This site on a GAF domain-containing protein from Comamonadaceae poses a problem of mixed chemistry. Leucines and phenylalanines lie among acidic and basic side chains, so a partner has to cover oily surface while accommodating charges of both signs. The binder is a helical miniprotein of 86 residues.

Target: MRFSTSTFLDIPTSHRATPTRSRIDSVREALRTGGIENGLRELNLGVPHRYSGIFRLDGDLLQNTHMVDKQGLPRPDGLETVVLSDSFCQIVLRDGFLLADHSGRDPRLAASPYQNIVVAYHGVPILDNAGELSGTLCHFDMVEQSISDAEFACLQEAARLFAGLLSRRS

Starting binder: MSLEEEYLRGFRRQFEGASPRLRRTFVRVVERFLDGEGSRRYQRRMADVLINGAEAIVESRRASRSTRRTGRRQARLLRRLRRRLR

Predicted complex (target, then binder):
């Protein structure tokens, strides 16, 4: 009997995806394939918040450079450009993060005109290549939301990934 | 020397060259963390902010071998402190 051993084709091996793959690996892949907007959309998929956004410091203002809305609607009025001293972002830049499940119950937010309009807010700073505070990355919603420990860790890791891409812009 | 004291010693070195704003921000997180502010879950989240900060500073510019070593050591100390919060 003769075997046709010359036809030992590499049999495709279907590797099961590991169930413990990091959420940040999914965000990194989305960034690689579709840029910041795609990465932000992937990041948003892991949280209940309607919105995720990147706000870049511009003097005394914050510019909303990227936003995901789960409902796909136009950006709400008043979020394109925000005065820094009115914003929740000033707390992120001062305190290194802000975790507010409901802004109306957070005394740090009592002076902001956005209190009770942006109800849930979970935000972290973005650092540029010089190590300076350059903006914020956040999840937010007009209703109460919480963020899991795993997704808060993912938010922080994503801020480092986005910082690299944002720093390449002029 | 306590784990907290060991961390604080390296923290000052790690942020010595940082901008004043960045340094003030992380000092505030460190003070709140070491004072035990909030629930154990909130304290774990502050530890995670500090760990991420150590890793980000190591990666944000050309880092010397000494800077990278300090940052990695600080992250390890913070992970030990975080584990005590479970």

All structures and outcomes here are a model's predictions, not measurements. Each trial makes substitutions in the parent, the best binder so far, and is compared with it.

Would arginine in place of Thr25, with alanine in place of Arg45, hurt how the binder sticks?

Result: Yes, it is predicted to hurt badly. In the parent, Thr25 hydrogen-bonds to the backbone of target Leu93. Arg45 lies against the target's Leu99, Ile147 and Phe152, hydrogen-bonds to the Ile147 backbone and forms a salt bridge with Asp149. The variant cannot be placed reliably, and either substitution could be responsible.

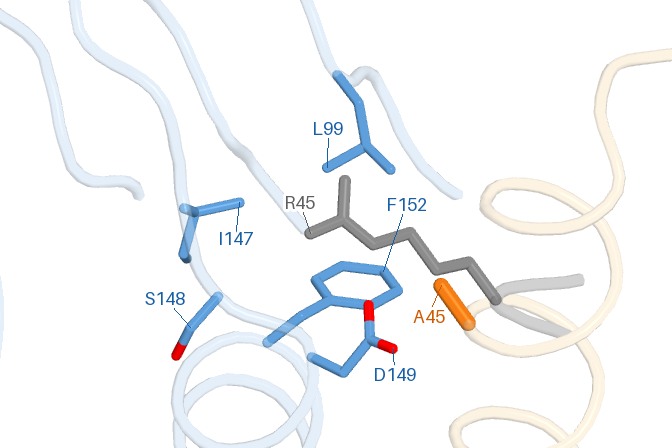
Alanine in place of Arg45, overlaid on the parent's pose near target Leu99, Ile147, Asp149 and Phe152, with the old side chain gray, the new one orange and target residues blue. In every panel, a dashed line is a polar contact in that particular model; the text follows the consensus of the predictions, so the two can differ.

Are tyrosines in place of Asp48 and Asn52 an improvement or a regression?

Result: A large predicted regression. Asp48 only grazes target Gln156, while Asn52 rests against it and hydrogen-bonds to target Arg160. Tyr48 reaches the target's Phe152 and Ala153. Tyr52 still touches Gln156 and Arg160, but its hydrogen bond goes to the target's Leu127 backbone. Binder Ala56 also loses touch with Arg160. The new contacts may not repay this disturbance, though the two tyrosines cannot be judged separately.

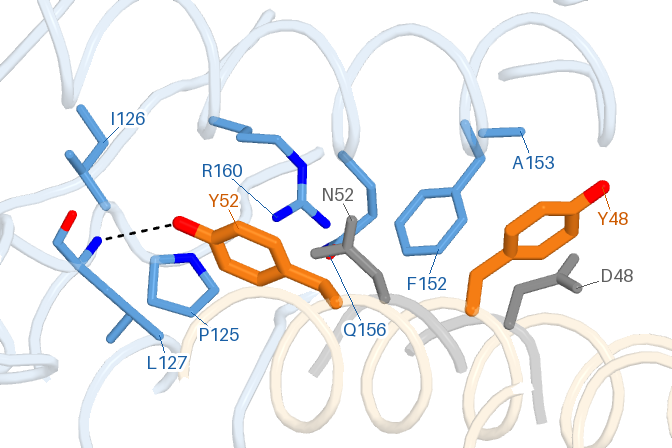
Tyrosines in place of Asp48 and Asn52, with target Leu127, Phe152, Ala153, Gln156 and Arg160.

Is it true that glutamate in place of Thr25 would impair recognition?

Result: True, the model expects severe impairment. It finds no dependable pose to replace the one in which threonine bonds to the target's Leu93 backbone. Both long, charged residues tried here accompany a collapse, suggesting that the spot suits a small, neutral hydrogen-bond donor.

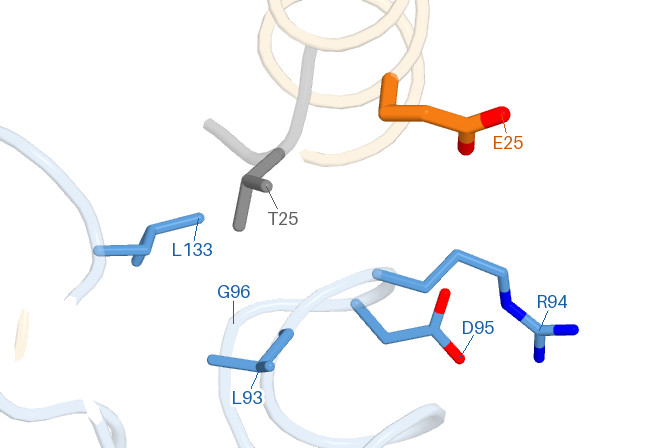
Glutamate in place of Thr25, overlaid on the parent's pose beside target Leu93, Arg94 and Asp95.

Does glutamate in place of Ala56, with glutamine in place of Glu59, compromise binding?

Result: Yes, predicted binding is heavily compromised. In the parent's third helix, Ala56 sits against target Arg160 and Glu59 forms a salt bridge with it. The variant has no trustworthy pose. Moving the acid one helical turn may both crowd the arginine and break the ion pair, but neither effect is isolated.

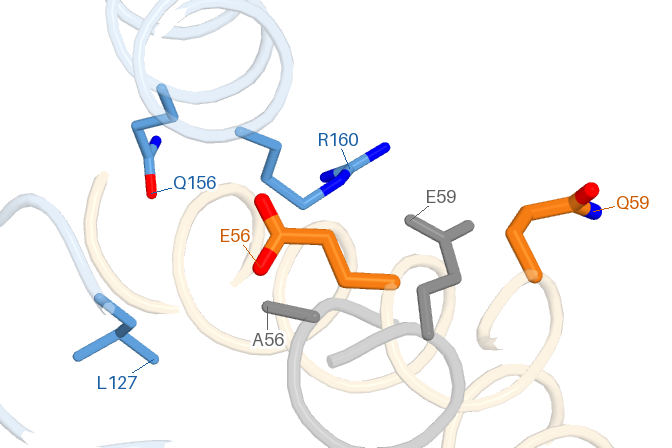
Glutamate in place of Ala56 and glutamine in place of Glu59, overlaid on the parent's pose near target Leu127, Gln156 and Arg160.

Would phenylalanine in place of Gly53 weaken the binder's hold?

Result: No, it should help, and this variant becomes the parent. Glycine makes no lasting contact, whereas the ring settles against target Leu127. Binder Leu22 gives up that leucine, while binder Arg62 gains target Asn129. The ring probably fills an oily gap, and replacing glycine may also steady the third helix.

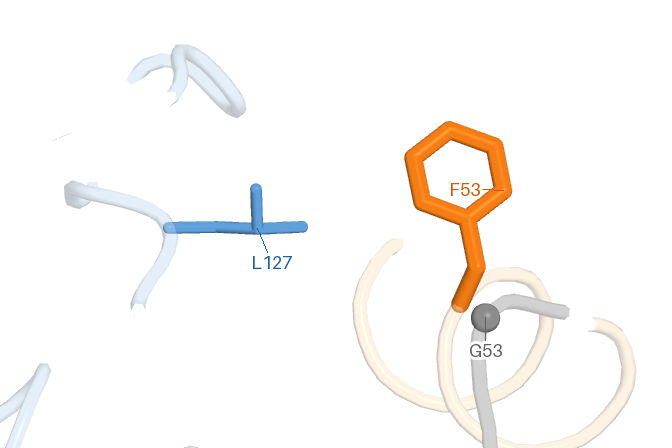
Phenylalanine in place of Gly53, with target Leu127.

For binding, is proline in place of Arg32 a step forward or back?

Result: A long step back, by prediction. Arg32 lies near the like charge of target Arg108, and proline makes no persistent contact. Any relief from repulsion is probably outweighed by strain in the second helix, since proline lacks the backbone NH that a helix needs.

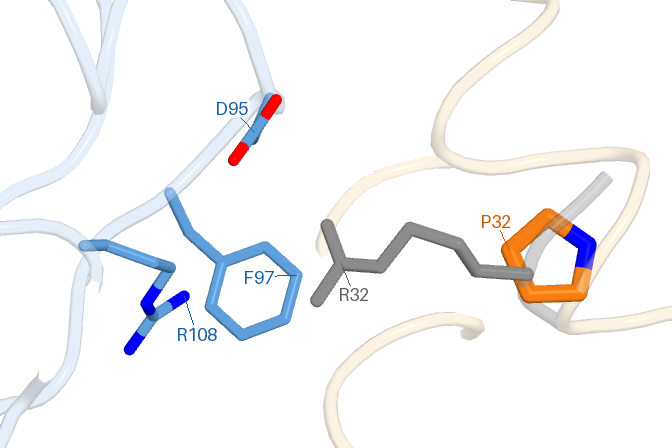
Proline in place of Arg32, with target Asp95, Phe97 and Arg108.

Would recognition suffer with leucine in place of Arg32 and alanine in place of Val49?

Result: Yes, greatly, according to the model, which cannot settle on a pose. Leucine removes the charge near target Arg108 and is comfortable in a helix. Alanine, however, trims a valine that touches the target's Phe97 and Phe152. Lost hydrophobic cover is a plausible cause, but the leucine could also contribute.

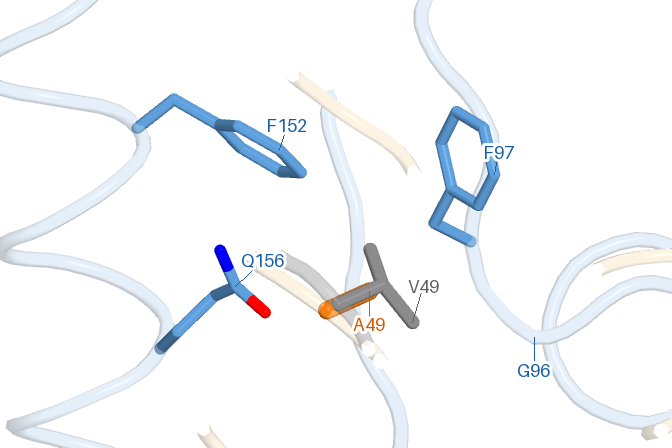
Alanine in place of Val49, overlaid on the parent's pose near target Phe97 and Phe152.

Is binding compromised by lysine in place of Arg44?

Result: Yes, it is predicted to weaken. In this parent Arg44 just reaches target Asp149, and lysine keeps no regular contact. The charge is the same, so arginine's longer reach and broader hydrogen-bonding group may be what matters.

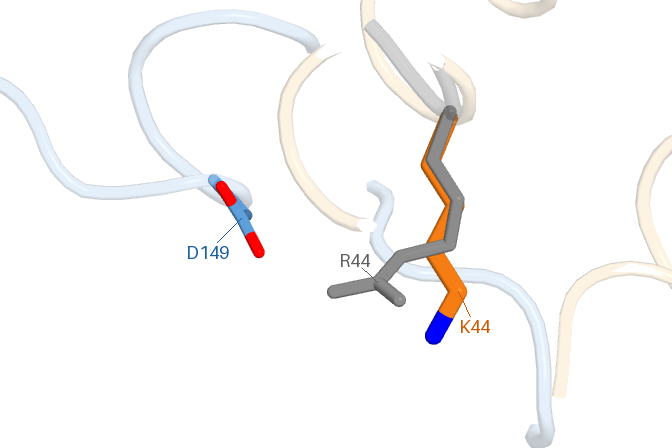
Lysine in place of Arg44, with target Asp149.

Would leucines in place of Ala18 and Glu55 hurt binding?

Result: No, they should help, and both are carried forward. Position 18, in a loop, stays clear of the target either way. Leu55 lies against target Arg160 as Glu55 did, and may suit the arginine's hydrocarbon stem. The contacts do not show which leucine brings the gain.

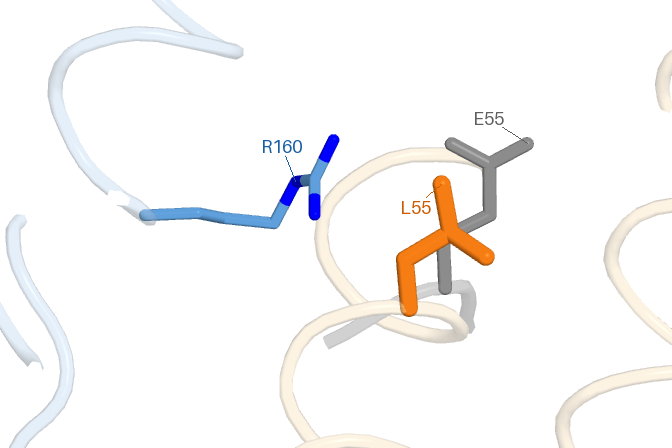
Leucine in place of Glu55, with target Arg160.

Is alanine in place of Phe26 an improvement or a regression?

Result: Neither; predicted binding is on par, and the parent stays. Phe26 merely brushes target Pro125, and alanine loses that touch. Binder Phe53 picks up Pro125 and binder Leu22 regains target Leu127, so neighbours may be compensating.

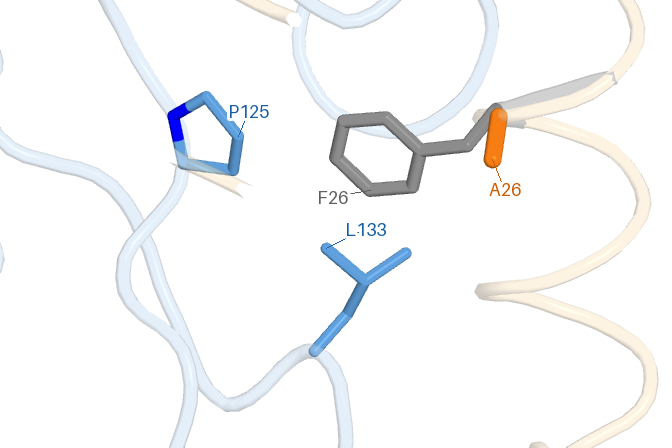
Alanine in place of Phe26, with target Pro125 and Leu133.

Is it true that leucine in place of Asn52 would impair recognition?

Result: True, and the predicted loss is large. Asparagine fits against the target's Gln156 and Arg160 and hydrogen-bonds to the latter. Leucine, though similar in size, hardly meets either. The binder shifts, with its Arg45 losing the bond to target Ile147 and its Val49 leaving target Phe152. Tyr52 also lacks the Arg160 bond, which suggests that this bond helps position the third helix.

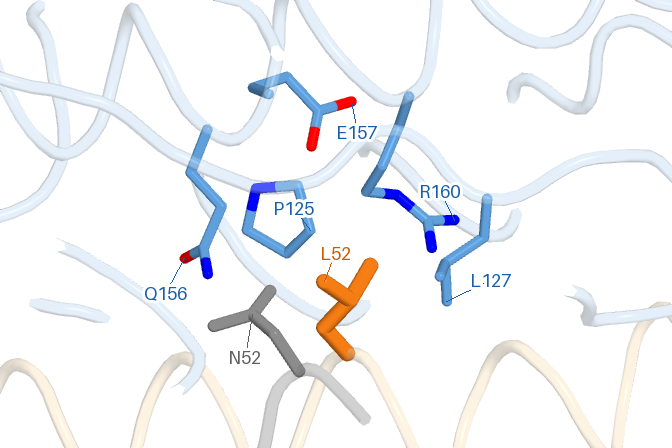
Leucine in place of Asn52, with target Gln156 and Arg160.

Does phenylalanine in place of Arg28 compromise binding?

Result: Yes, the model expects weaker binding. Arg28, in the second helix, forms a salt bridge with target Asp95 despite the nearby positive charge of target Arg94. Phenylalanine still touches Asp95 but cannot pair with it. The salt bridge appears to be worth more than the repulsion costs.

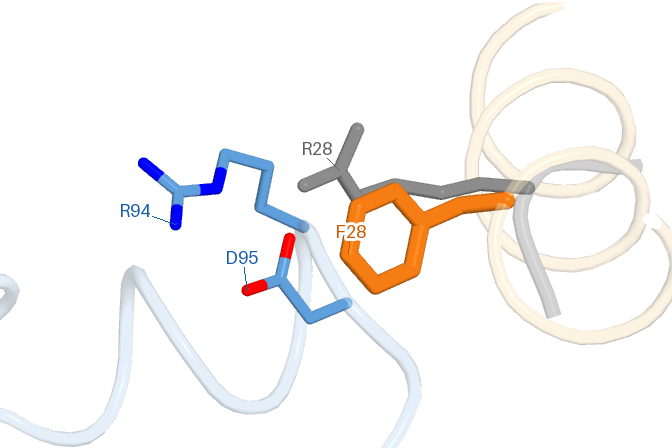
Phenylalanine in place of Arg28, with target Arg94 and Asp95.

Would isoleucine in place of Arg45 loosen the binder's grip?

Result: No, it should tighten it, and isoleucine is kept. The arginine's salt bridge to target Asp149 and hydrogen bond to target Ile147 disappear. Isoleucine retains the target's Leu99 and Phe152 and adds Phe97, while binder Arg32 gains a salt bridge with target Asp95. Position 45 seems to need hydrophobic bulk more than charge, which would also fit the poor showing of the alanine-containing variant. Binder Arg41 still serves Asp149 and Ile147.

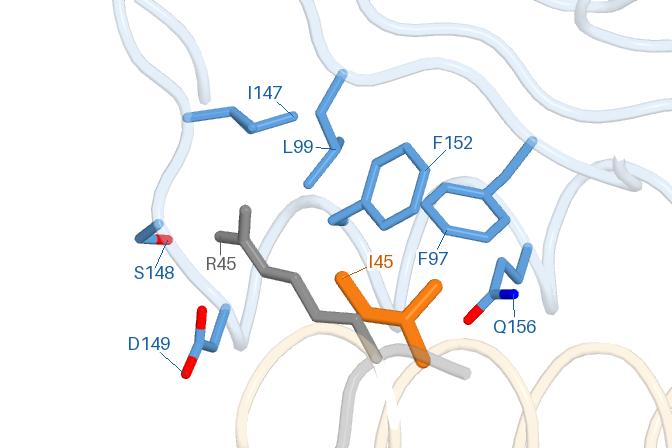
Isoleucine in place of Arg45, with target Phe97, Leu99, Ile147, Asp149 and Phe152.

Does alanine in place of Leu78 make a better binder or a worse one?

Result: A better one in the prediction, so it becomes the parent. Neither side chain at this fourth-helix position contacts the target. Elsewhere, binder Arg21 and Arg62 gain the target's Leu57 and Ala130, respectively, while binder Val49 leaves target Gly96 and Phe97. The effect is presumably indirect, and the contacts do not explain it.

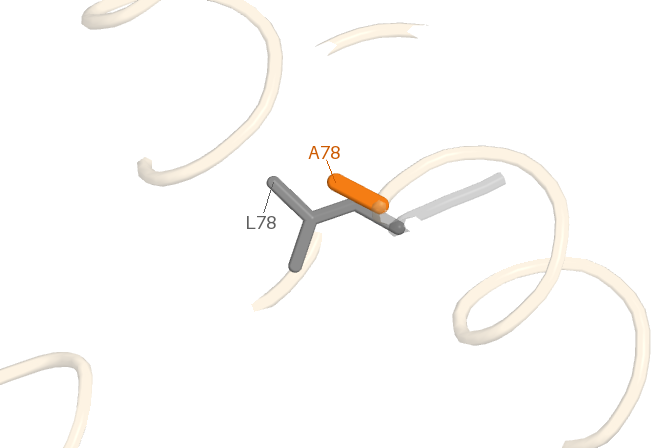
Alanine in place of Leu78, with no target residue near enough to draw.

Would phenylalanine in place of Leu22 impair recognition?

Result: No, predicted recognition holds steady, and the parent is retained. Both side chains lie against the target's Leu127 and Leu133. Binder Ser19 gains hydrogen bonds to target Gly131, but other contacts go, including that of binder Arg21 with target Leu57. This patch seems to accept either hydrophobic shape.

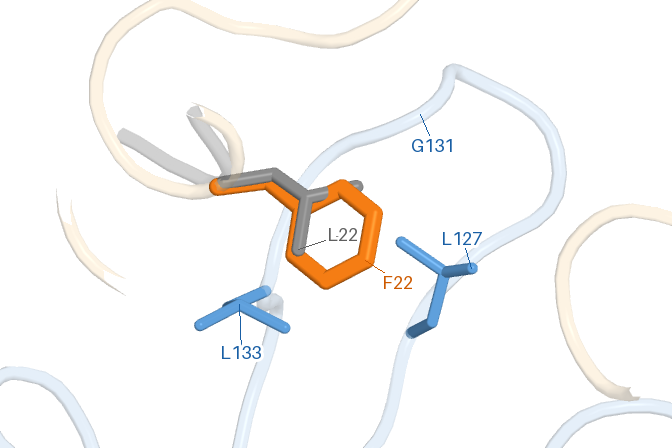
Phenylalanine in place of Leu22, with target Leu127, Gly131 and Leu133.

The best design overall carries Leu18, Ile45, Phe53, Leu55 and Ala78. It has a confidently modelled interface and is predicted to bind far better than the starting binder.

Final binder: MSLEEEYLRGFRRQFEGLSPRLRRTFVRVVERFLDGEGSRRYQRIMADVLINFALAIVESRRASRSTRRTGRRQARLARRLRRRLR

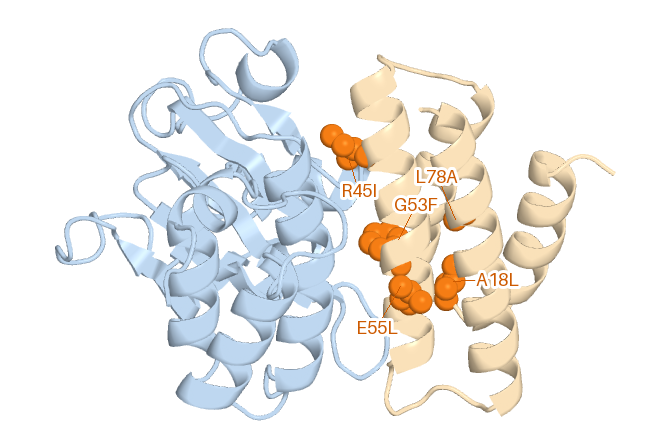
The final complex, with the target pale blue, the binder pale orange and the side chains that differ from the start as orange spheres.

The predictions favor a binder whose second and third helices match this target patch by patch. Hydrophobic side chains cover the oily parts: isoleucine at 45 against the target's Phe97, Leu99 and Phe152, phenylalanine at 53 against its Pro125 and Leu127, and leucine or phenylalanine at 22 against its Leu127 and Leu133.

Specific polar partners surround that cover. Binder Thr25 bonds to the target's Leu93 backbone, arginines at 28 and 32 pair with target Asp95, and arginines at 41 and 44 pair with target Asp149. Target Arg160 takes a hydrogen bond from binder Asn52 and a salt bridge from binder Glu59, with Leu55 and Ala56 alongside.

The predictions argue against a long, charged residue at 25, proline at 32, leucine at 52, and giving up arginine at 28 or 44. Tyrosines at 48 and 52, alanine at 49 and shifting the acid from 59 to 56 also call for caution, although each is seen only in a paired substitution.